# Reading an antibody interface with a chagasin-domain protein

The target is a bacterial proteinase inhibitor I42 chagasin domain-containing protein: MSVGVPGGYSGWSFDLTSEATGVFREALQGVVGVEYEPFAFATQVVEGVNYSFLAKARPVVPDPQLNVAQVHVFAPLPGQGSPKLEGIEVIQP

Our starting binder is an antibody Fv: VH: DVQLVESGGGLVQPGGSRKLSCSASGFTFSKYFMHWVRQAPEKGLEWVAYIVLGGAWIYYADTVKGRFTISRDDPKNTLFLQMTSLRSEDTAMYYCVRDDQDEYQSAMAFWGQGTTLTVSS VL: DIVMTQATSSVPVTPGESVSISCRSSKSVESMDGNTQLYWFLQRPGQSPQLLIYRVSNRHSGVPDRFSGSGSGTAFTLTISRLEAEDVGVYYCMQGYAIPLTFGAGTKLELK

Folding the sequences together gives this model.
């Protein structure tokens, strides 16, 4: 029984579940000027769920330079609030 | 209590330089997107610059690109706008503006009171 | 750049009436995931702008329910029912979809 002990992150999943997609969209719905499209995620159980997403980032400009971002989101336990954007990091080649 | 307090305005000669500061309190500054928005006297609002979480991406209006630099000092809860090669059309009230990324997830939810920059001979 | 057009620059008003303010965008301001990045701000005389409505129709915290937003595509409306004297000032729409972020020129409400 491993209740209440935070684990490490899962492996990367490239199959965006409806739940993961919903968490991503809710955390980023107010973000302006850049489109983010997630293509992978990993989770860590805490008091809630930490998500680490990999996303294609497209600034909404003419002739955009596309980038890869790592997007961190915290999803609280049910009834304890909405998913919260914790950080965005540019992944350098 | 989200608070944003701008400072560093005043009178500057054309061609001069000035650094604006915005002191933030009441929230975890490092986790929020920040903007500078300006308003020339008796004119509308103009977005100037945008810096995302942790400074990963920075965007500027074309009118200031190459002359202005937005930056942040997260340990000091401070946003900056370094301005160089100032022109009379840069005369404006400058606002520090924060997005809401928690409850409402909306752009430009919180505004400071502004600091006035006047570029005049 | 996406141009935000507020066709009416000034509207004389009387407390108690209903008023609508229009905003049009030159292009869609809807992201691929369906979020429409359209915002309304009020700037009262001598004050900073304040957010009223985010993403078309959502009232920001503390904004009275006499303020409502609507619209889709490229046409948006802010409606103020039972206008109060404190509602005078300049109303700006803004799009947050494309860089640069852009505001309309403003619509000023002033008491008759």
């Amino acid at each position: 029984m491993s209740v209440g002990v935070p684990g490490g992150y899962s492996g990367w999943s490239f199959d965006l579940t409806s739940e993961a997609t919903g968490v991503f969209r809710e955390a980023l719905q107010g973000v302006v000027g850049v489109e983010y499209e997630p293509f992978a995620f990993a989770t860590q159980v805490v008091e809630g769920v930490n998500y680490s997403f990999l996303a294609k980032a497209r600034p909404v400009v003419p002739d955009p330079q596309l980038n890869v971002a790592q997007v961190h989101v915290f999803a609280p336990l049910p009834g304890q609030g909405s998913p919260k954007l914790e950080g965005i990091e540019v992944i350098q080649p | 209590d989200v608070q944003l307090v701008e400072s560093g305005g005043g009178l500057v000669q054309p061609g001069g330089s000035r650094k604006l500061s915005c002191s933030a309190s009441g929230f975890t500054f490092s986790k929020y997107f920040m903007h500078w928005v300006r308003q020339a006297p008796e004119k509308g609002l103009e977005w100037v610059a945008y810096i995302v979480l942790g400074g990963a991406w920075i965007y500027y209006a074309d009118t200031v690109k190459g002359r202005f630099t937005i930056s942040r000092d997260d340990p000091k809860n401070t946003l900056f706008l370094q301005m160089t090669s100032l022109r009379s059309e840069d005369t404006a009230m400058y606002y520090c503006v924060r997005d809401d990324q928690d409850e409402y997830q909306s752009a430009m939810a919180f505004w400071g009171q502004g600091t006035t920059l006047t570029v005049s001979s | 750049d996406i141009v935000m057009t507020q066709a009416t620059s000034s509207v004389p008003v009387t407390p108690g009436e209903s008023v609508s303010i229009s905003c049009r965008s030159s292009k869609s301001v809807e992201s691929m995931d369906g979020n429409t990045q359209l915002y309304w701000f009020l700037q009262r005389p001598g004050q900073s702008p304040q957010l009223l409505i985010y993403r078309v129709s959502n009232r920001h915290s503390g904004v009275p329910d006499r303020f409502s937003g609507s619209g889709s595509g490229t046409a948006f409306t802010l409606t103020i029912s039972r206008l109060e004297a404190e509602d005078v000032g300049v109303y700006y729409c803004m799009q947050g979809y494309a860089i640069p972020l852009t505001f309309g020129a403003g619509t000023k409400l002033e008491l008759k």

Numbering runs sequentially along each chain. Binder residues carry VH or VL, and unprefixed residues belong to the target.

The site includes a helix bearing Arg25 and Gln29, a loop from Gly30 to Gly33, another loop at Val60 and Val61, and strands carrying Glu35 and Lys84 to Val90. All structures and outcomes here come from computation, not experiment. Each round mutates the current lead, initially the starting design.

## VH F33K

Is binding preserved in the VH F33K variant? No, it is predicted to fall sharply. The phenylalanine rests against Val31 and Ile88, while the lysine variant yields no reliable bound structure. Burying a charge in this greasy patch is the likely cost.

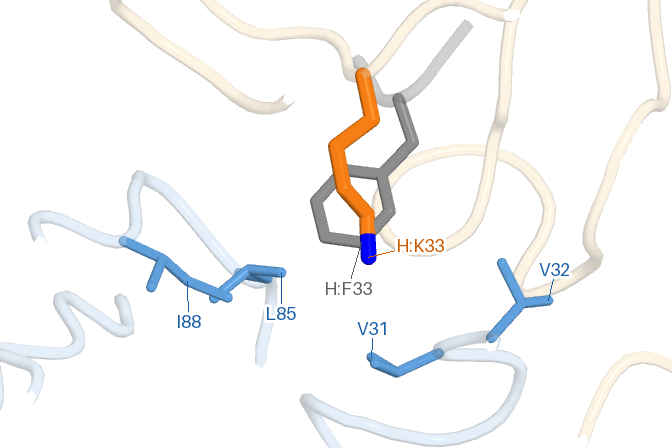
VH F33K beside Val31 and Ile88, with the old side chain gray, the new one orange and target residues blue. Dashes in these pictures mark polar contacts in a single prediction; some don't hold up in repeat predictions, and the text doesn't count them.

## VL R55A

Is VL R55A an upgrade over the current lead? No, it is a predicted downgrade. Arginine lies against Gln29 and hydrogen-bonds to it, whereas alanine hardly reaches it. New backbone hydrogen bonds elsewhere apparently fail to compensate.

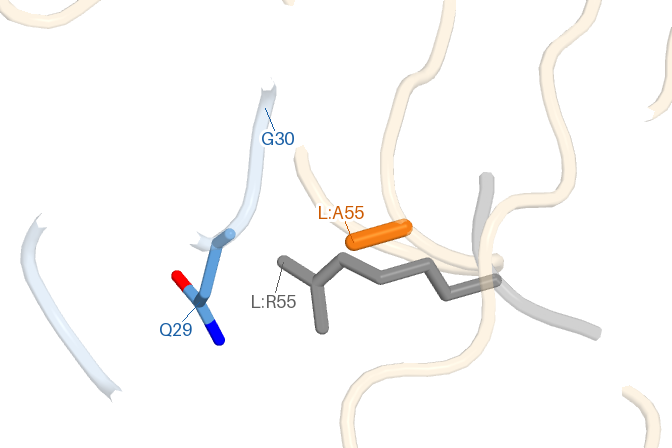
VL R55A beside Gln29 and Gly30.

## VH S106G with VL R55A

Is the binder worse after VH S106G and VL R55A together? Yes, it is predicted to bind worse. The alanine again gives up the hold on Gln29, and the glycine, like the serine before it, only grazes Gly30. Any added loop flexibility does not make up the loss.

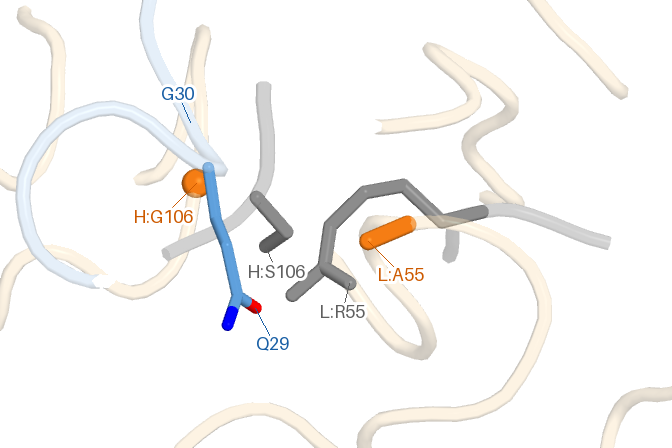
VH S106G and VL R55A near Gln29 and Gly30.

## VL R55K

Does VL R55K leave the binder gripping the target better or worse? Much worse, by prediction. Lysine keeps the charge but trades arginine's packing and hydrogen bond for a bond to the Gln29 backbone. The flat guanidinium group may matter, though the contacts do not explain why lysine fares worse than alanine.

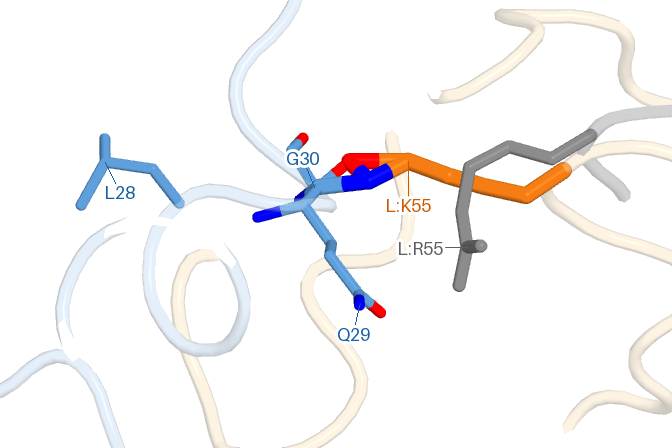
VL R55K near Leu28, Gln29 and Gly30.

## VL R55F

Can we say that VL R55F outperforms the current lead? No, it is predicted to underperform. The ring still lies against Gln29 but cannot supply arginine's hydrogen bond, and VL Asn35 and VL Gln37 lose their contacts with that residue. Packing alone seems insufficient, and arginine stays.

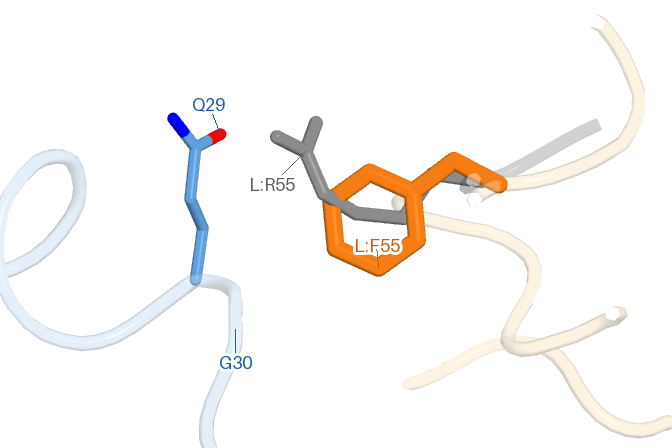
VL R55F beside Gln29 and Gly30.

## VL I99Y

Would VL I99Y be a step backward? Yes, predicted binding worsens greatly. Isoleucine nestles against Gly33 and Val61 while its backbone hydrogen-bonds to that of Val60. With tyrosine, no convincing complex emerges, perhaps because the ring is too large.

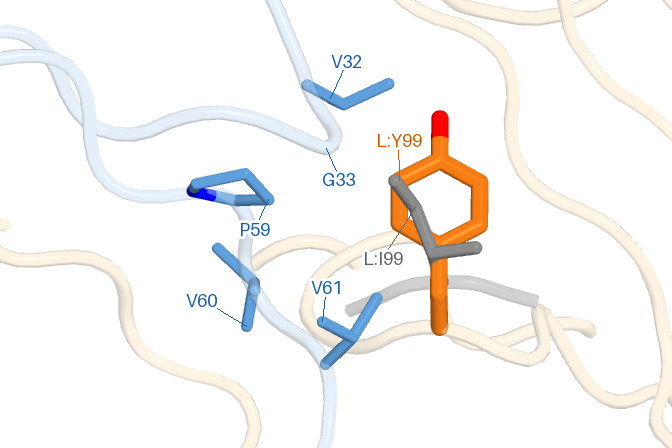
VL I99Y among Gly33, Val60 and Val61.

## VL I99V

Does binding survive VL I99V? It is predicted to be greatly reduced. Valine is only one carbon smaller, yet the binder can no longer be placed with confidence. The side chain may be too short to span Gly33 and Val61, which suggests a narrow size window.

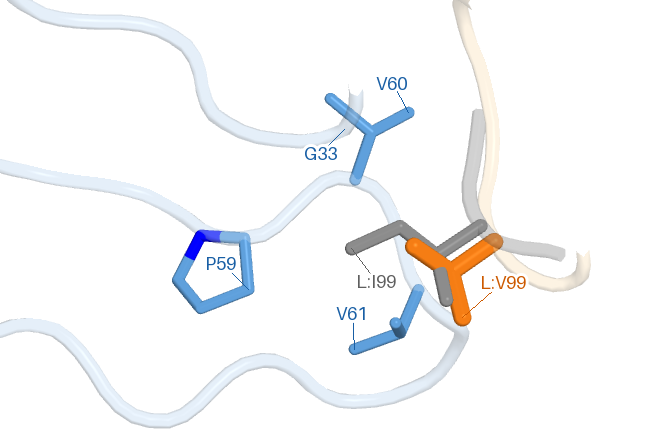
VL I99V among Gly33, Val60 and Val61.

## VL L101G

Is VL L101G an upgrade? No, it is a large predicted downgrade. Leucine covers Val32, and with glycine the binding arrangement becomes uncertain. Removing the side chain probably leaves a hydrophobic cavity and may loosen the loop.

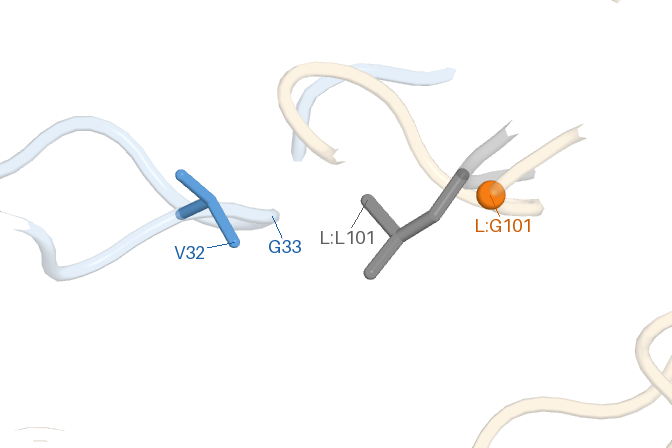
VL L101G beside Val32 and Gly33.

## VH Q105K

Is this a worse binder after VH Q105K? No, it is predicted to bind better. Glutamine hydrogen-bonds to Gln29 and the backbones of Gly30 and Pro83. Lysine keeps the Pro83 bond, adds one to Ser82, and lies along Glu26, Ala27 and Gln29. Its long chain and charged tip plausibly suit this stretch of helix. The mutation joins the current lead.

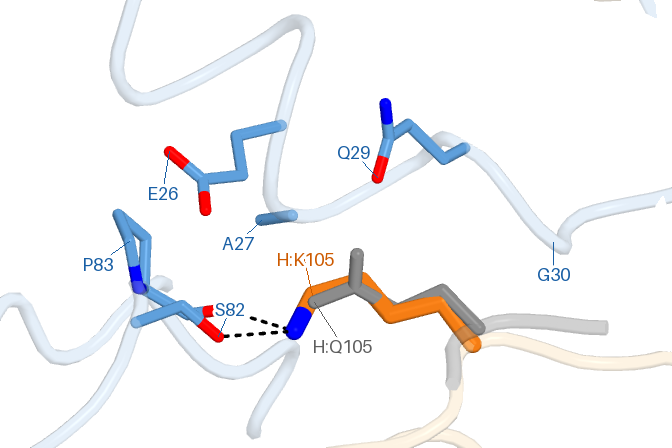
VH Q105K with Glu26, Ala27, Gln29, Ser82 and Pro83.

## VL Y97R

Does the VL Y97R variant bind the target better or worse than the current lead? Worse, according to the prediction. Tyrosine hydrogen-bonds to Glu35 and leans on both Glu35 and Val60. Arginine keeps Val60 and forms a salt bridge with Glu35, but that charge pair seems worth less than the ring's fit.

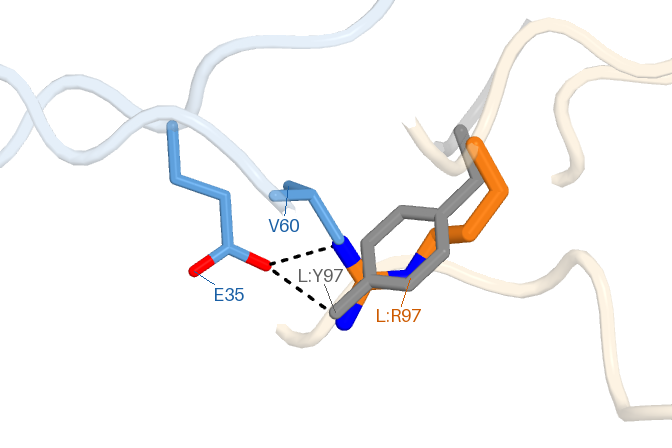
VL Y97R beside Glu35 and Val60.

## VL S31E

Is it fair to say VL S31E outperforms the current lead? No, predicted binding falls far short. Serine only brushes Glu35, and the glutamate variant has no trustworthy placement. Repulsion between neighboring carboxylates is a reasonable guess.

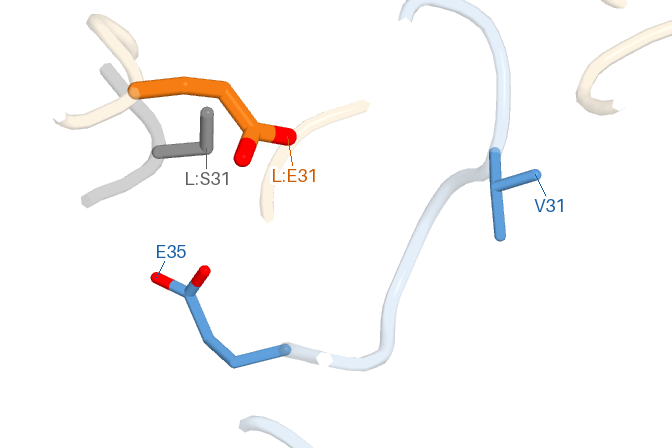
VL S31E laid onto the earlier design's pose, near Val31 and Glu35.

## VH K105W with VL Y39I

Would VH K105W with VL Y39I set us back? Yes, predicted binding worsens severely. The pair removes the lysine that reaches the helix, Ser82 and Pro83, along with a tyrosine skimming Gly30 and Val32. No dependable complex results, and we cannot divide the blame.

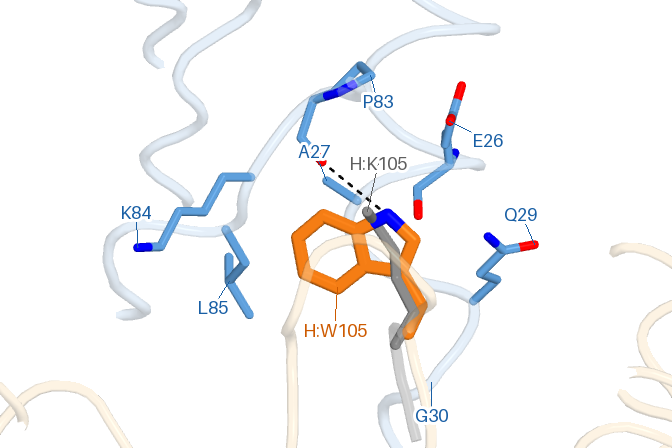
VH K105W near Glu26, Ala27, Gln29 and Pro83.

## VH D102N with VL I99L

Is binding preserved with VH D102N and VL I99L? Preserved and improved, by prediction. The aspartate has no steady partner, while the neutral asparagine lightly meets Ser82, Lys84 and Leu85. Leucine retains isoleucine's contacts with Gly33, Val60 and Val61, and VH Lys105 lets go of Ala27 and Ser82. These shifts do not clearly explain the gain, and neither mutation can claim it alone. Both carry forward.

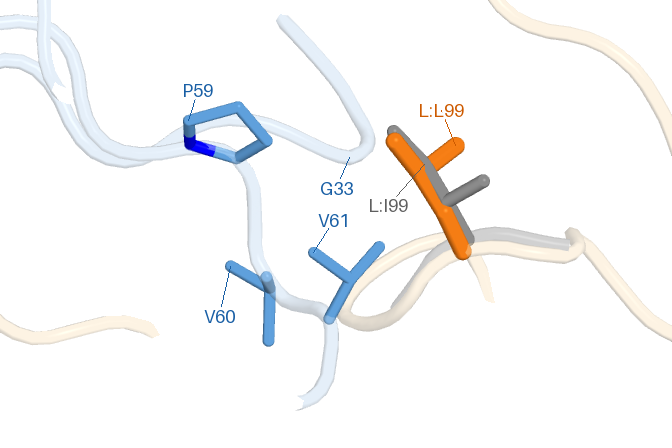
VL I99L among Gly33, Val60 and Val61.

## VH W57F

Is VH W57F an upgrade over the current lead? Yes, a predicted upgrade. The smaller ring loses the target's Ala57 but keeps Asn67, Ala69, Ile88 and Val90. Meanwhile VH Leu53 gains Glu86 and Ile88, and VH Ala56 gains Glu89, so the loop may settle closer to the strand. We keep the phenylalanine.

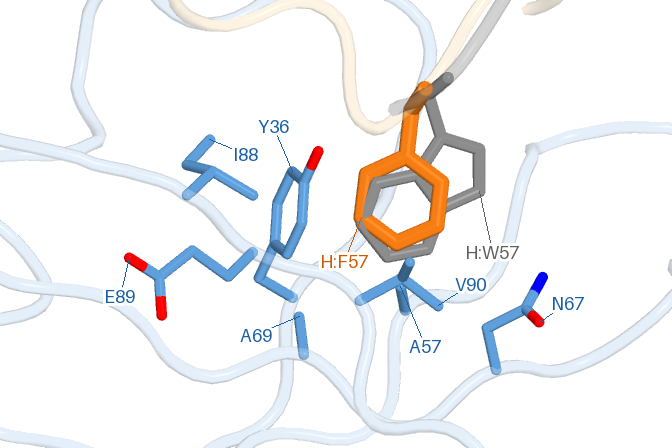
VH W57F with target residues Ala57, Asn67, Ala69, Ile88 and Val90.

## VL D33E

Is the binder worse after VL D33E? No, it is expected to bind about the same. Glutamate still touches Arg25 but loses aspartate's salt bridge to it, suggesting that the bridge adds little. The current lead stands.

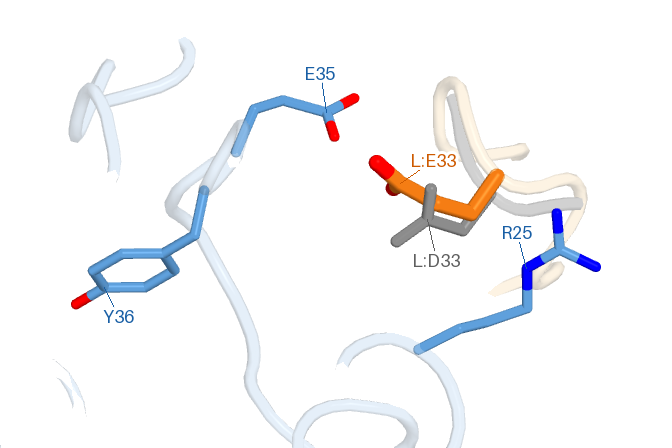
VL D33E near Arg25, Glu35 and Tyr36.

## VH N102G

Does VH N102G leave the binder holding the target better or worse? Neither; predicted binding looks about equal. In the current lead, asparagine rests on Lys84 and hydrogen-bonds to the Leu85 backbone. Glycine merely grazes Ser82, but VH Lys105 recovers Ala27 and Ser82, perhaps offsetting the loss. Asparagine stays.

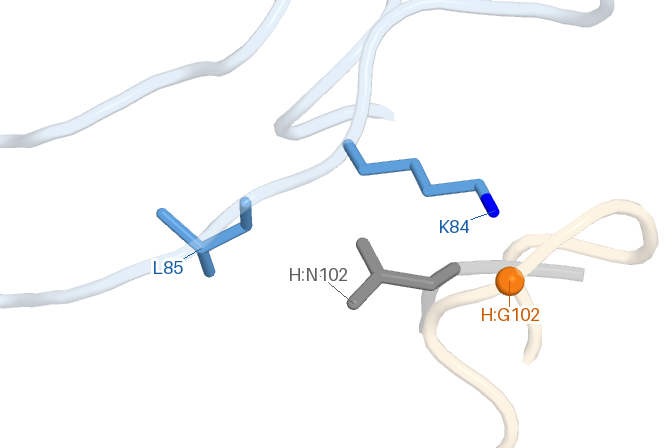
VH N102G beside Lys84 and Leu85.

## VH A56E

Does VH A56E outperform the current lead? No, its predicted performance is on par. Alanine sits against Glu89 and Val90. Glutamate keeps the Glu89 contact and hydrogen-bonds to the Val90 backbone, while VH Lys31 loses its bond to the Glu86 backbone. The trade appears even, and alanine remains.

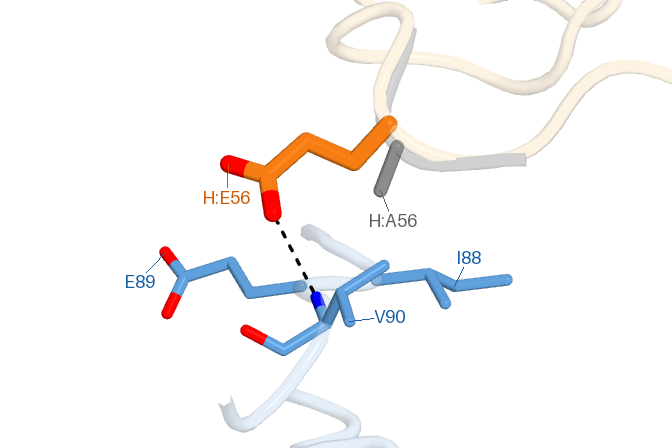
VH A56E along Ile88, Glu89 and Val90.

## VH A107Y

Would VH A107Y be a step backward? Yes, a large one in predicted binding. Alanine touches Val32, and tyrosine spreads over Gly30 and Val31 as well. Although some contacts form elsewhere, VH Leu53 loses Glu86 and Ile88, and VH Ala56 loses Val90. The ring may wedge the binder out of position.

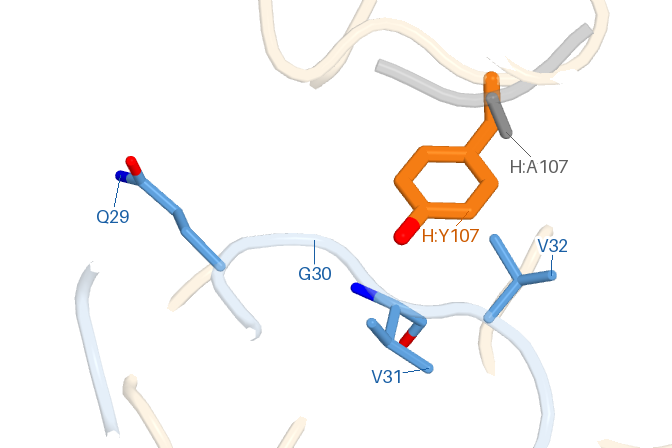
VH A107Y against Gly30, Val31 and Val32.

## What this target wants

The best design carries VH W57F, VH D102N, VH Q105K and VL I99L, and is predicted to bind far better than the start, with a confidently modelled interface.

Its sequence is: VH: DVQLVESGGGLVQPGGSRKLSCSASGFTFSKYFMHWVRQAPEKGLEWVAYIVLGGAFIYYADTVKGRFTISRDDPKNTLFLQMTSLRSEDTAMYYCVRDDQNEYKSAMAFWGQGTTLTVSS VL: DIVMTQATSSVPVTPGESVSISCRSSKSVESMDGNTQLYWFLQRPGQSPQLLIYRVSNRHSGVPDRFSGSGSGTAFTLTISRLEAEDVGVYYCMQGYALPLTFGAGTKLELK

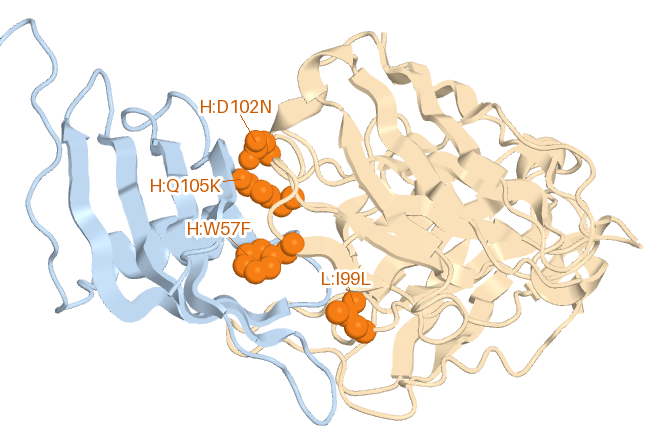
The final complex, with the target pale blue, the binder pale orange and side chains that differ from the start as orange spheres.

The predictions favor closely fitted hydrophobic side chains around the target's valine-rich loops: VH Phe33 on Val31 and Ile88, VL Leu101 and a small VH Ala107 on Val32, and leucine or isoleucine at VL 99 against Gly33 and Val61. Over Ile88 and Val90, they prefer phenylalanine to tryptophan at VH 57.

On the polar surfaces, they favor side chains that can both pack and hydrogen-bond: VL Arg55 and VH Lys105 at Gln29, and VL Tyr97 at Glu35. VL 33, VH 56 and VH 102 tolerate the alternatives tried singly.

The predictions argue against charge in the hydrophobic patch, an acid at VL 31 beside Glu35, and cavities or extra bulk around Val32. Even conservative swaps, such as lysine at VL 55 or valine at VL 99, can carry a heavy predicted cost.